Sequence changes in a minibinder against a STAS/SEC14 domain-containing protein

The target is a STAS/SEC14 domain-containing protein from Marinicauda.

Target sequence: MSGDIKIMYERATGLVVAKVAGRYEQSEAERQWSQIDLVCKANHTRFILFDARERDYDVDPSLAFAGFVRLAERAVGKTIATVHRDTHRDIGMAGMLAGESVWNEVRFFLDEEAARTWLCREARAGNSEPPAAAAYA

Starting binder sequence: SEEEEERKEILKSLEELRKESKNIKNKKAKKKMLKMIKGARRAVVEEGLSLEDMYYMVSFLRSYLKDNL

The predicted pose of the binder on its target:
């Protein structure tokens, strides 16, 4: 029943990278997302790469949607790229919509490089650096 | 192009869903639905979603609306 999670902060990119494996279970996933939020706070970032390609989702996304919203509520105000296997597109889409429903920006991807490109673009657009570093006319 | 026309049809479907969402009585559900539609529209205008993904998204939103009317 338990799933594994590995969470790291990549200083070079400013991303929190979370990799999950094993069977999806709601209470464990809620704990995992709380852990992700703590790492974000500790490193002053809101940008998350969530790699779920090794997670076993044995759930109907429509029935699990309320649970996905509870996960997203553990990490509100984040910009999240999720990476799923092709067979989990419906999970990825349900997760994306669940996150959007609670003030997250979420995009799902099948490719990690595409997810990272999107996150880095969003980080630059969101201006994670202080405005005082920008030149003013 | 045909893909651009299909994207326009998806955006039209999202606007129809937005209008129908006004009939949701539960205020929390209505707010969530409207936020999801806003995020969906943004995702459609950005690159990265296949037509299949966009169809899944609209279908999901229709089911959510139906369950909350």
């Amino acid at each position: 029943m338990s799933g594994d999670i590995k969470i790291m902060y990549e200083r070079a990119t400013g991303l929190v990278v979370a990799k999950v494996a094993g069977r999806y279970e709601q209470s464990e996933a809620e704990r995992q997302w709380s852990q992700i939020d703590l790492v974000c706070k500790a490193n002053h970032t809101r940008f998350i790469l969530f790699d779920a390609r090794e997670r076993d989702y044995d759930v109907d996304p429509s029935l699990a949607f309320a649970g996905f919203v509870r996960l997203a509520e553990r990490a509100v105000g984040k910009t999240i790229a999720t990476v799923h296997r092709d067979t989990h597109r419906d999970i990825g889409m349900a997760g994306m919509l669940a996150g959007e429903s609670v003030w997250n920006e979420v995009r799902f991807f099948l490719d990690e490089e595409a997810a990272r490109t999107w996150l880095c673009r969003e980080a630059r657009a969101g201006n994670s650096e202080p405005p005082a570093a920008a030149a003013y006319a | 192009s045909e893909e651009e026309e299909e994207r326009k049809e998806i955006l039209k479907s999202l606007e129809e869903l937005r209008k129908e969402s006004k009939n949701i009585k539960n205020k929390k559900a209505k707010k969530k639905m409207l936020k999801m539609i806003k995020g969906a529209r943004r995702a459609v205008v950005e690159e990265g979603l296949s037509l299949e993904d966009m169809y899944y998204m609209v279908s999901f939103l229709r089911s959510y609306l139906k369950d909350n009317l």

All structures and effects on binding described here are computed, not measured.

In the mutant combining Lys35 to Asn with Ser50 to Glu, predicted recognition of the target is improved over the starting design. Asn35 keeps the lysine's packing against target Ser101 and Trp103, and adds a hydrogen bond to the Ser101 backbone. In a binder loop, Glu50 forms a salt bridge with target Arg89, which the serine only grazes. Binder Lys31 also gains contact with target Trp103. Either new polar interaction could account for the gain, and both changes are carried forward.

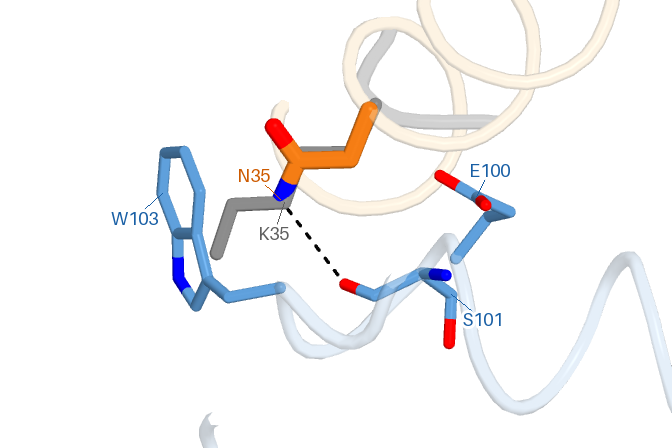
Lys35 to Asn beside target Glu100, Ser101 and Trp103, with the old side chain gray, the new one orange and target residues blue. In every panel, a dashed line is a polar contact in that particular model; the description keeps to bonds found in a majority of the models.

For Phe60 to Tyr, the computed call is much worse than the best design so far. In the binder's third helix, tyrosine still lies against target Phe65 and Leu97 and also reaches Ser62, while binder Tyr56 loses contact with target Asp90. The added hydroxyl may be hard to accommodate in this largely nonpolar patch.

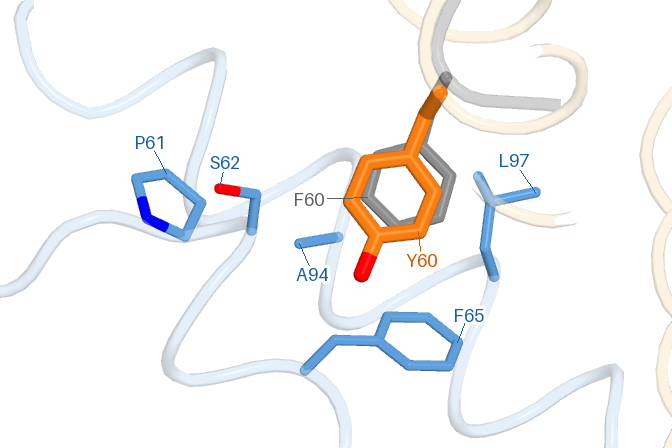
Phe60 to Tyr among target Pro61, Ser62, Phe65, Ala94 and Leu97.

The Met36 to Ala mutant shows far poorer predicted binding. From the binder's second helix, methionine reaches target Phe65, Leu97 and Ser101, whereas alanine retains only Ser101. The lost hydrophobic packing probably outweighs the contacts gained by binder Lys32 and Phe60.

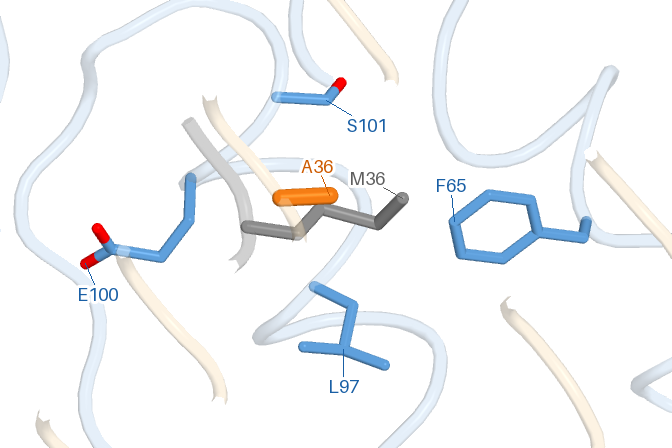
Met36 to Ala with target Phe65, Leu97, Glu100 and Ser101.

With Asp53 to Gly and Tyr56 to Phe, interaction with the target is expected to be disfavoured. Glycine gives up the aspartate's salt bridge to target Arg89 and most of its contact with Met93, while Phe56 rests on target Asp90 and Met93 as the tyrosine does. The lost charge pair and glycine's tendency to loosen a helix are plausible causes, although neither change is tested alone.

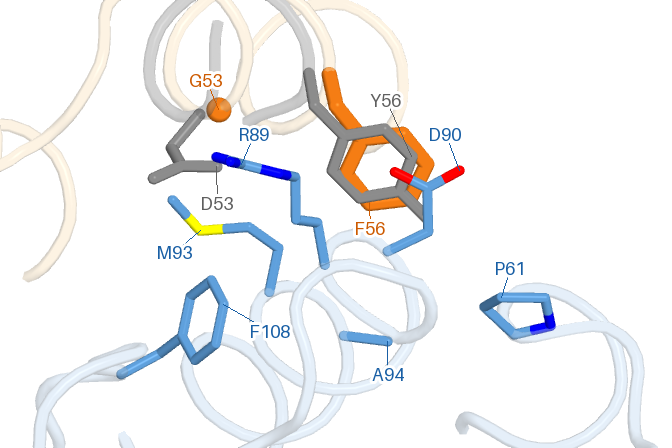
Asp53 to Gly and Tyr56 to Phe near target Arg89, Asp90 and Met93.

Predicted affinity for the mutant carrying Asn35 to Trp and Arg42 to Trp goes down sharply, and the binder cannot be placed reliably on the target. In the best design so far, Asn35 hydrogen-bonds to the backbone of target Ser101 and Arg42 pairs with target Glu105. Bulky aromatic rings may suit these polar sites poorly, but the effects cannot be separated.

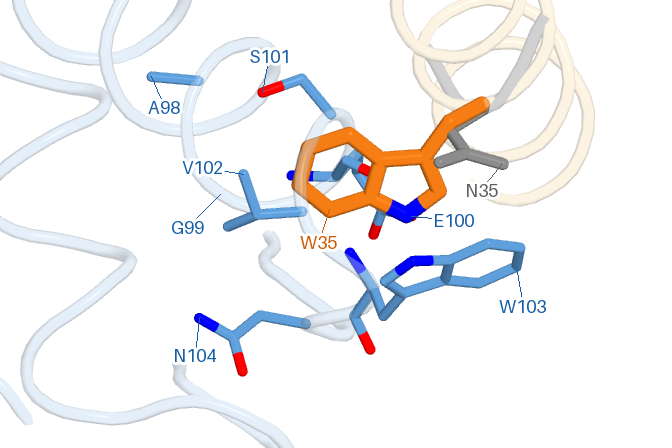
Asn35 to Trp, laid onto the earlier design's pose, near target Glu100, Ser101 and Trp103.

For the binder in complex with the target, Asn35 to Asp with Glu50 to Asp is modelled as strongly affinity-reducing. Asp50 keeps the salt bridge to target Arg89, but Asp35 loses both the hydrogen bond to the target's Ser101 backbone and the packing against Trp103. Unlike an amide, a charged carboxylate cannot donate a hydrogen bond, which may explain part of the combined loss.

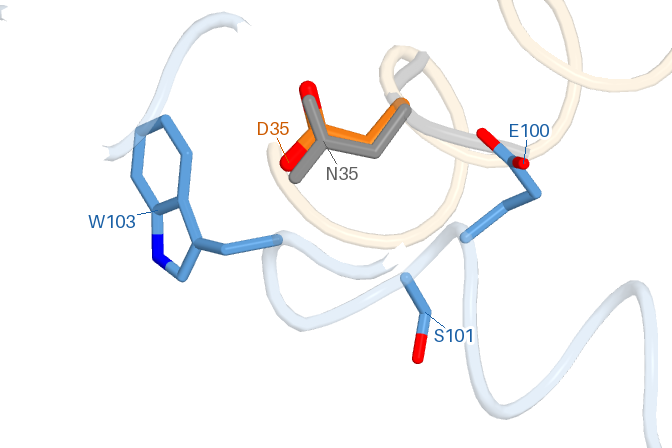
Asn35 to Asp beside target Glu100, Ser101 and Trp103.

In the Ala43 to Gln mutant, predicted recognition of the target is poorer than in the best design so far. This second-helix residue keeps its contact with target Arg107, and as glutamine it also reaches Met96 and hydrogen-bonds to the Val106 backbone. These added contacts do not explain the decline.

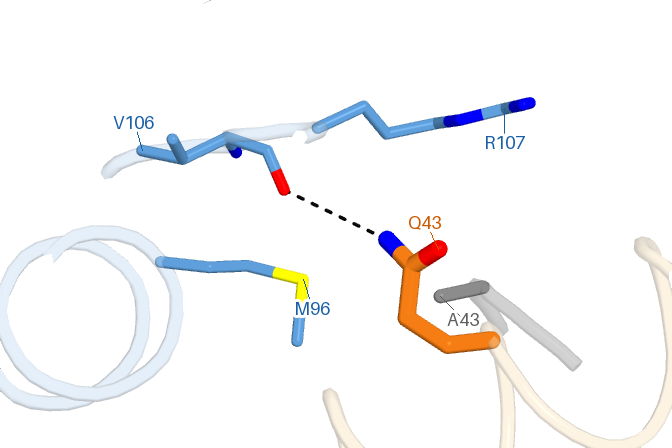
Ala43 to Gln with target Met96, Val106 and Arg107.

For Phe60 to Leu, the computed call is better, and the change is kept. Leucine preserves the contacts with target Phe65 and Leu97 and adds Ser62 and Ala94. Elsewhere, binder Lys32 now meets target Glu73, and binder Met36 reaches target Val69 and Glu100. Binder Arg42 and Glu46 no longer sit close to like charges, though binder Lys31 loses target Trp103. The smaller, nonplanar side chain may let the binder settle more closely against the target helices.

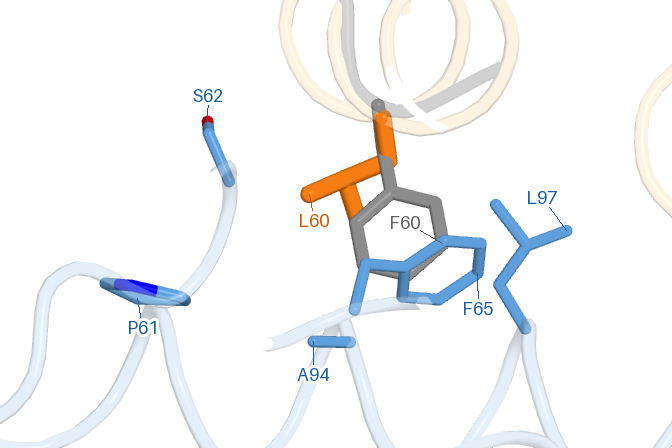
Phe60 to Leu, with the old binder laid onto the new pose, among target Ser62, Phe65, Ala94 and Leu97.

The mutant with Leu60 to Val and Asp67 to Glu shows much poorer modelled binding. Valine reaches only target Leu97, and position 67 loses its marginal contact with target Ala66. Binder Lys32 and Asn35 also disengage from target Glu73 and Ser101, respectively. Valine may be too short to fill the space leucine occupies, although a contribution from Glu67 is not excluded.

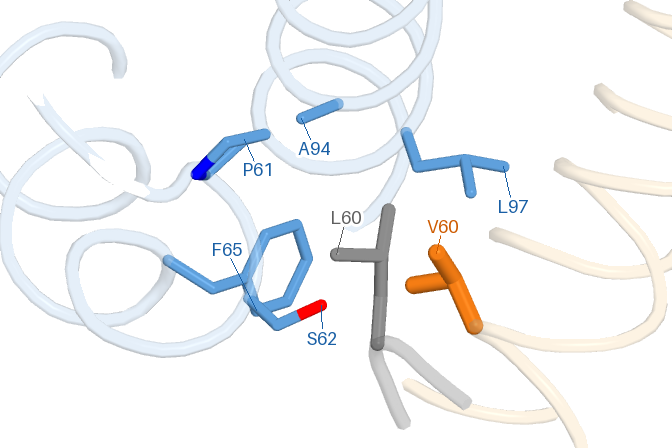
Leu60 to Val among target Pro61, Ser62, Phe65, Ala94 and Leu97.

With Gly39 to Glu, interaction with the target is predicted to be strongly disfavoured, and no dependable binding geometry emerges. The glycine lies in the binder's second helix, just brushing target Glu100. A glutamate here would probably crowd the interface and bring negative charges together.

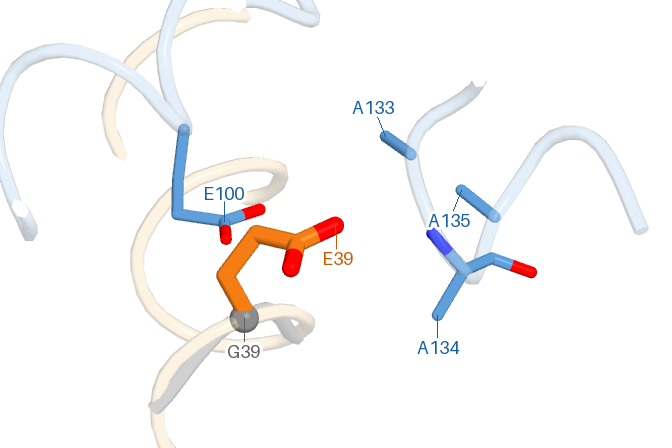
Gly39 to Glu, laid onto the earlier design's pose, near target Glu100, Ala133, Ala134 and Ala135.

Predicted affinity for the mutant combining Glu52 to Lys with Tyr56 to Leu goes up, and both changes are carried forward. Leu56 keeps the packing against target Asp90 and Met93 but lacks the tyrosine's hydrogen bond to the Asp90 backbone. Lys52 lies near the like-charged target Arg89, whereas the glutamate has no consistent partner. Neither local difference looks helpful, so the benefit may arise further along the third helix, where binder Ser59 and Ser63 now engage target Ser62 and binder Leu60 reaches target Pro61.

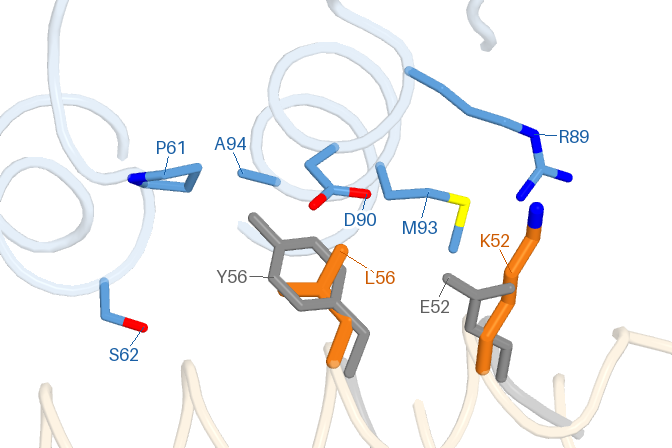
Glu52 to Lys and Tyr56 to Leu near target Arg89, Asp90 and Met93.

In the modelled complex, Met57 to Trp is an affinity-enhancing change, and it is retained. Like methionine, tryptophan lies against target Met93 and Leu97, but it also covers Met96 and hydrogen-bonds to the Met93 backbone. A broad nonpolar ring bearing an NH donor appears to suit this stretch of target helix, even though binder Ser59 loses its hydrogen bond to target Ser62.

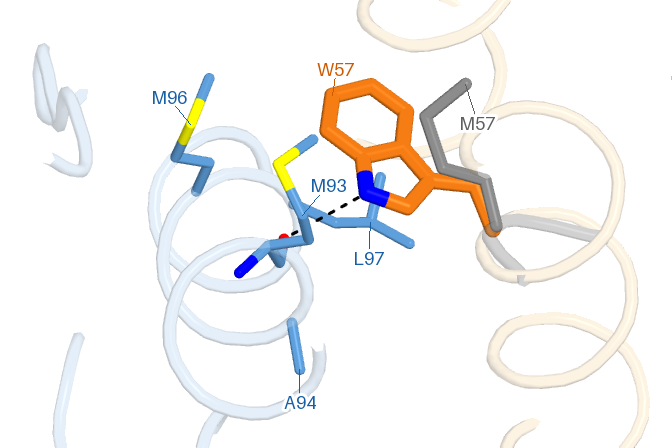
Met57 to Trp against target Met93, Ala94, Met96 and Leu97.

In the mutant with Ala40 to Leu and Leu61 to Met, predicted recognition is far poorer than in the best design so far, and the binder's placement becomes uncertain. Both original residues face target Leu97, Ala40 touching it lightly and Leu61 packing against it. The replacements may overfill the space where the binder's second and third helices meet the target, but either could be responsible.

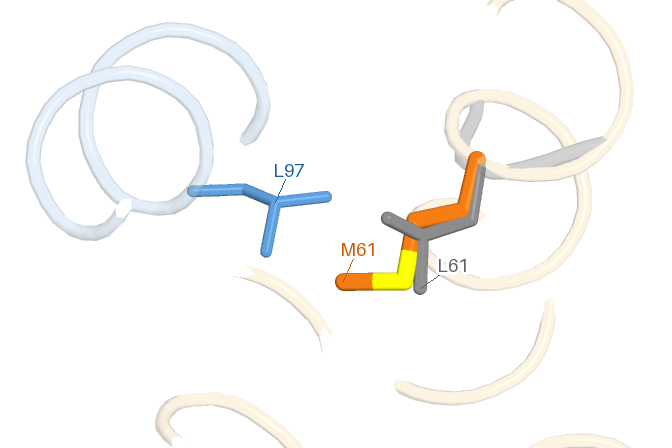
Leu61 to Met, laid onto the earlier design's pose, beside target Leu97.

For Arg42 to Tyr with Glu50 to Arg, the computed call is much worse, with no well-defined complex. In the best design so far, Arg42 forms a salt bridge with target Glu100, and Glu50 now only skirts target Arg89. Removing that salt bridge and placing another positive charge near Arg89 could each contribute.

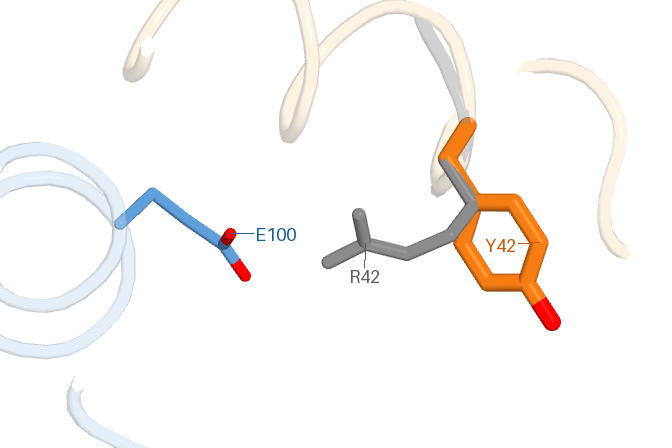
Arg42 to Tyr, laid onto the earlier design's pose, beside target Glu100.

The mutant with Lys52 to Gln and Asp67 to Glu shows essentially unchanged predicted binding, and neither change is kept. Glutamine removes the like charge near target Arg89, while Glu67 makes only glancing contact with target Leu63 and Ala66. Unless the effects cancel, both positions seem peripheral, and the repulsion at Lys52 seems to cost little.

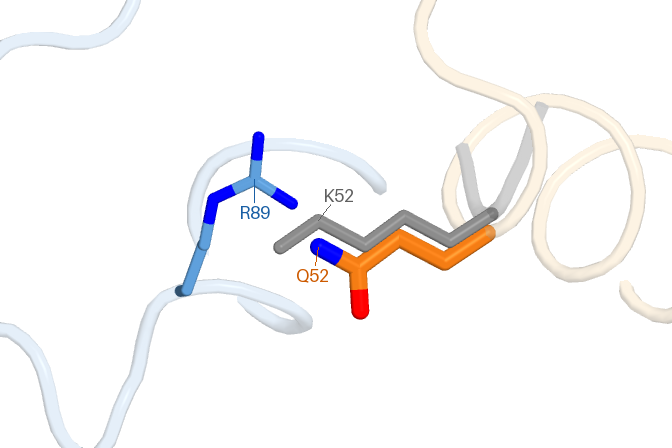
Lys52 to Gln beside target Arg89.

With Ser59 to Ala, interaction with the target is expected to be largely unaffected, and the serine stays. Both residues scarcely reach target Ser62. The serine's earlier hydrogen bond is already absent from the best design so far, so there is probably little to lose with its hydroxyl.

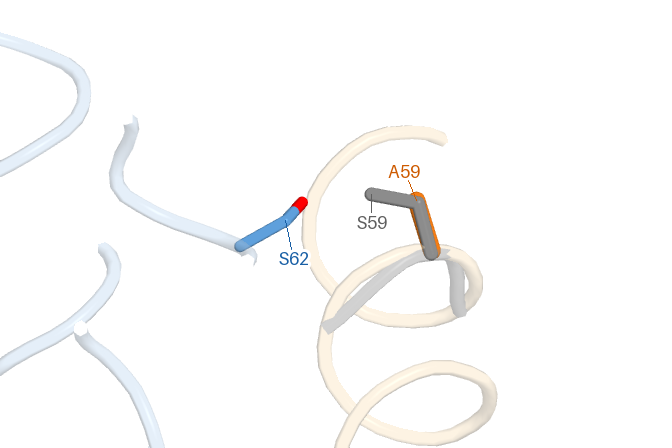
Ser59 to Ala beside target Ser62.

Predicted affinity for the mutant carrying Met36 to Glu and Lys38 to Ser goes down steeply, and no reliable bound arrangement is found. Met36 nestles among target Phe65, Val69, Leu97, Glu100 and Ser101, whereas Lys38 only grazes target Trp103. Burying a carboxylate among nonpolar residues and next to Glu100 is likely to be costly. This agrees with the earlier loss on changing Met36 to Ala, though Ser38 may also play a part.

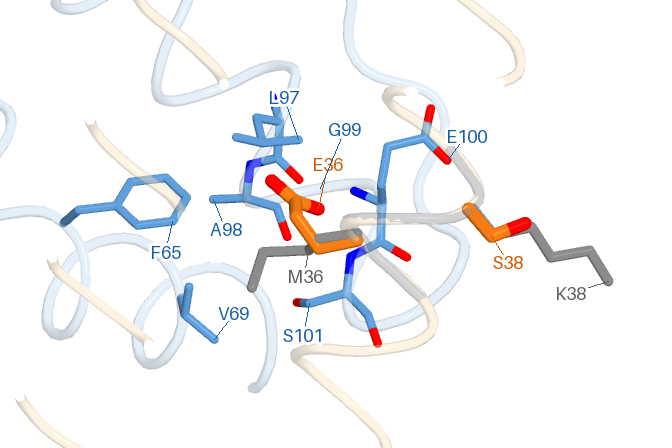
Met36 to Glu and Lys38 to Ser, laid onto the earlier design's pose, near target Phe65, Val69, Leu97, Glu100 and Ser101.

For the binder in complex with the target, Trp57 to Met with Tyr64 to Leu is computed to be strongly affinity-reducing. Met57 gives up the contact with target Met96 and the hydrogen bond to the Met93 backbone, reversing a change that is favourable on its own. Leu64 still meets target Phe65 and Ala66 but falls short of Val69, which may add to the loss.

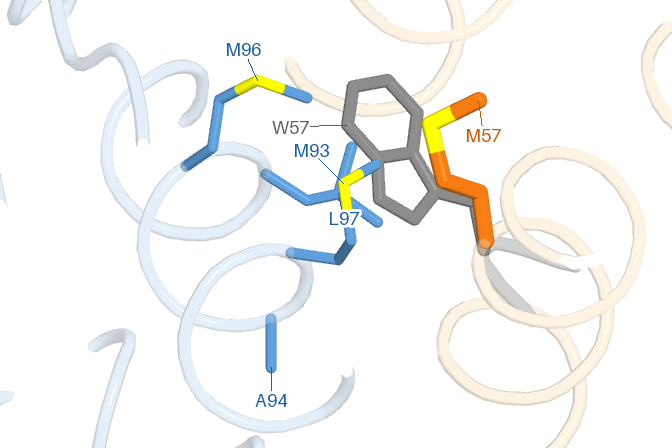
Trp57 to Met against target Met93, Ala94, Met96 and Leu97.

The best design overall carries Lys35 to Asn, Ser50 to Glu, Glu52 to Lys, Tyr56 to Leu, Met57 to Trp and Phe60 to Leu. It is predicted to bind far better than the starting design, and its interface is modelled with confidence.

Final binder sequence: SEEEEERKEILKSLEELRKESKNIKNKKAKKKMLNMIKGARRAVVEEGLELKDMYLWVSLLRSYLKDNL

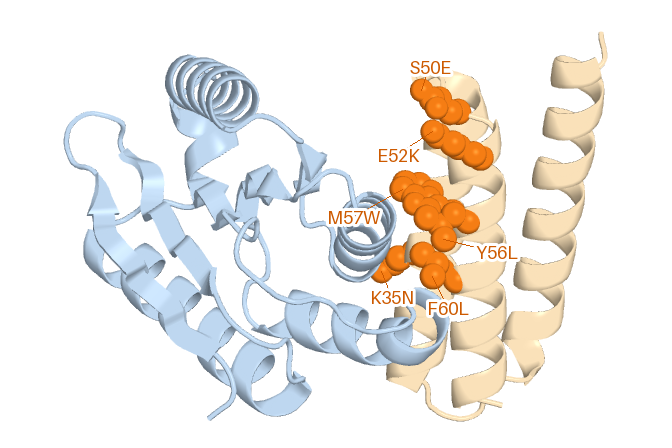
The final complex, with the target pale blue, the binder pale orange and side chains that differ from the start as orange spheres.

Taken together, the predictions favour a binder that covers the target's nonpolar surface around Phe65, Met93 and Leu97 with closely fitted side chains. Single changes give the clearest support, favouring a long hydrophobic methionine at binder position 36, tryptophan at 57, and leucine over phenylalanine or tyrosine at 60. Binder Leu56, Leu61 and Tyr64 complete this face, although they are varied only alongside other changes. Around it, the favoured design has a hydrogen-bond donor, Asn35, at the backbone of target Ser101, and salt bridges from binder Lys32, Arg42 and Asp53 to target Glu73, Glu100 and Arg89, respectively. Binder positions 52, 59 and 67 appear more tolerant.

The predictions also favour leaving binder Gly39 and Ala43 small, and possibly Ala40 as well. They weigh against shortening Met36 and, on the less direct evidence of paired changes, against a negative charge at 35 or 36, a short side chain at 60, glycine at 53, and aromatic residues in place of Asn35 or Arg42.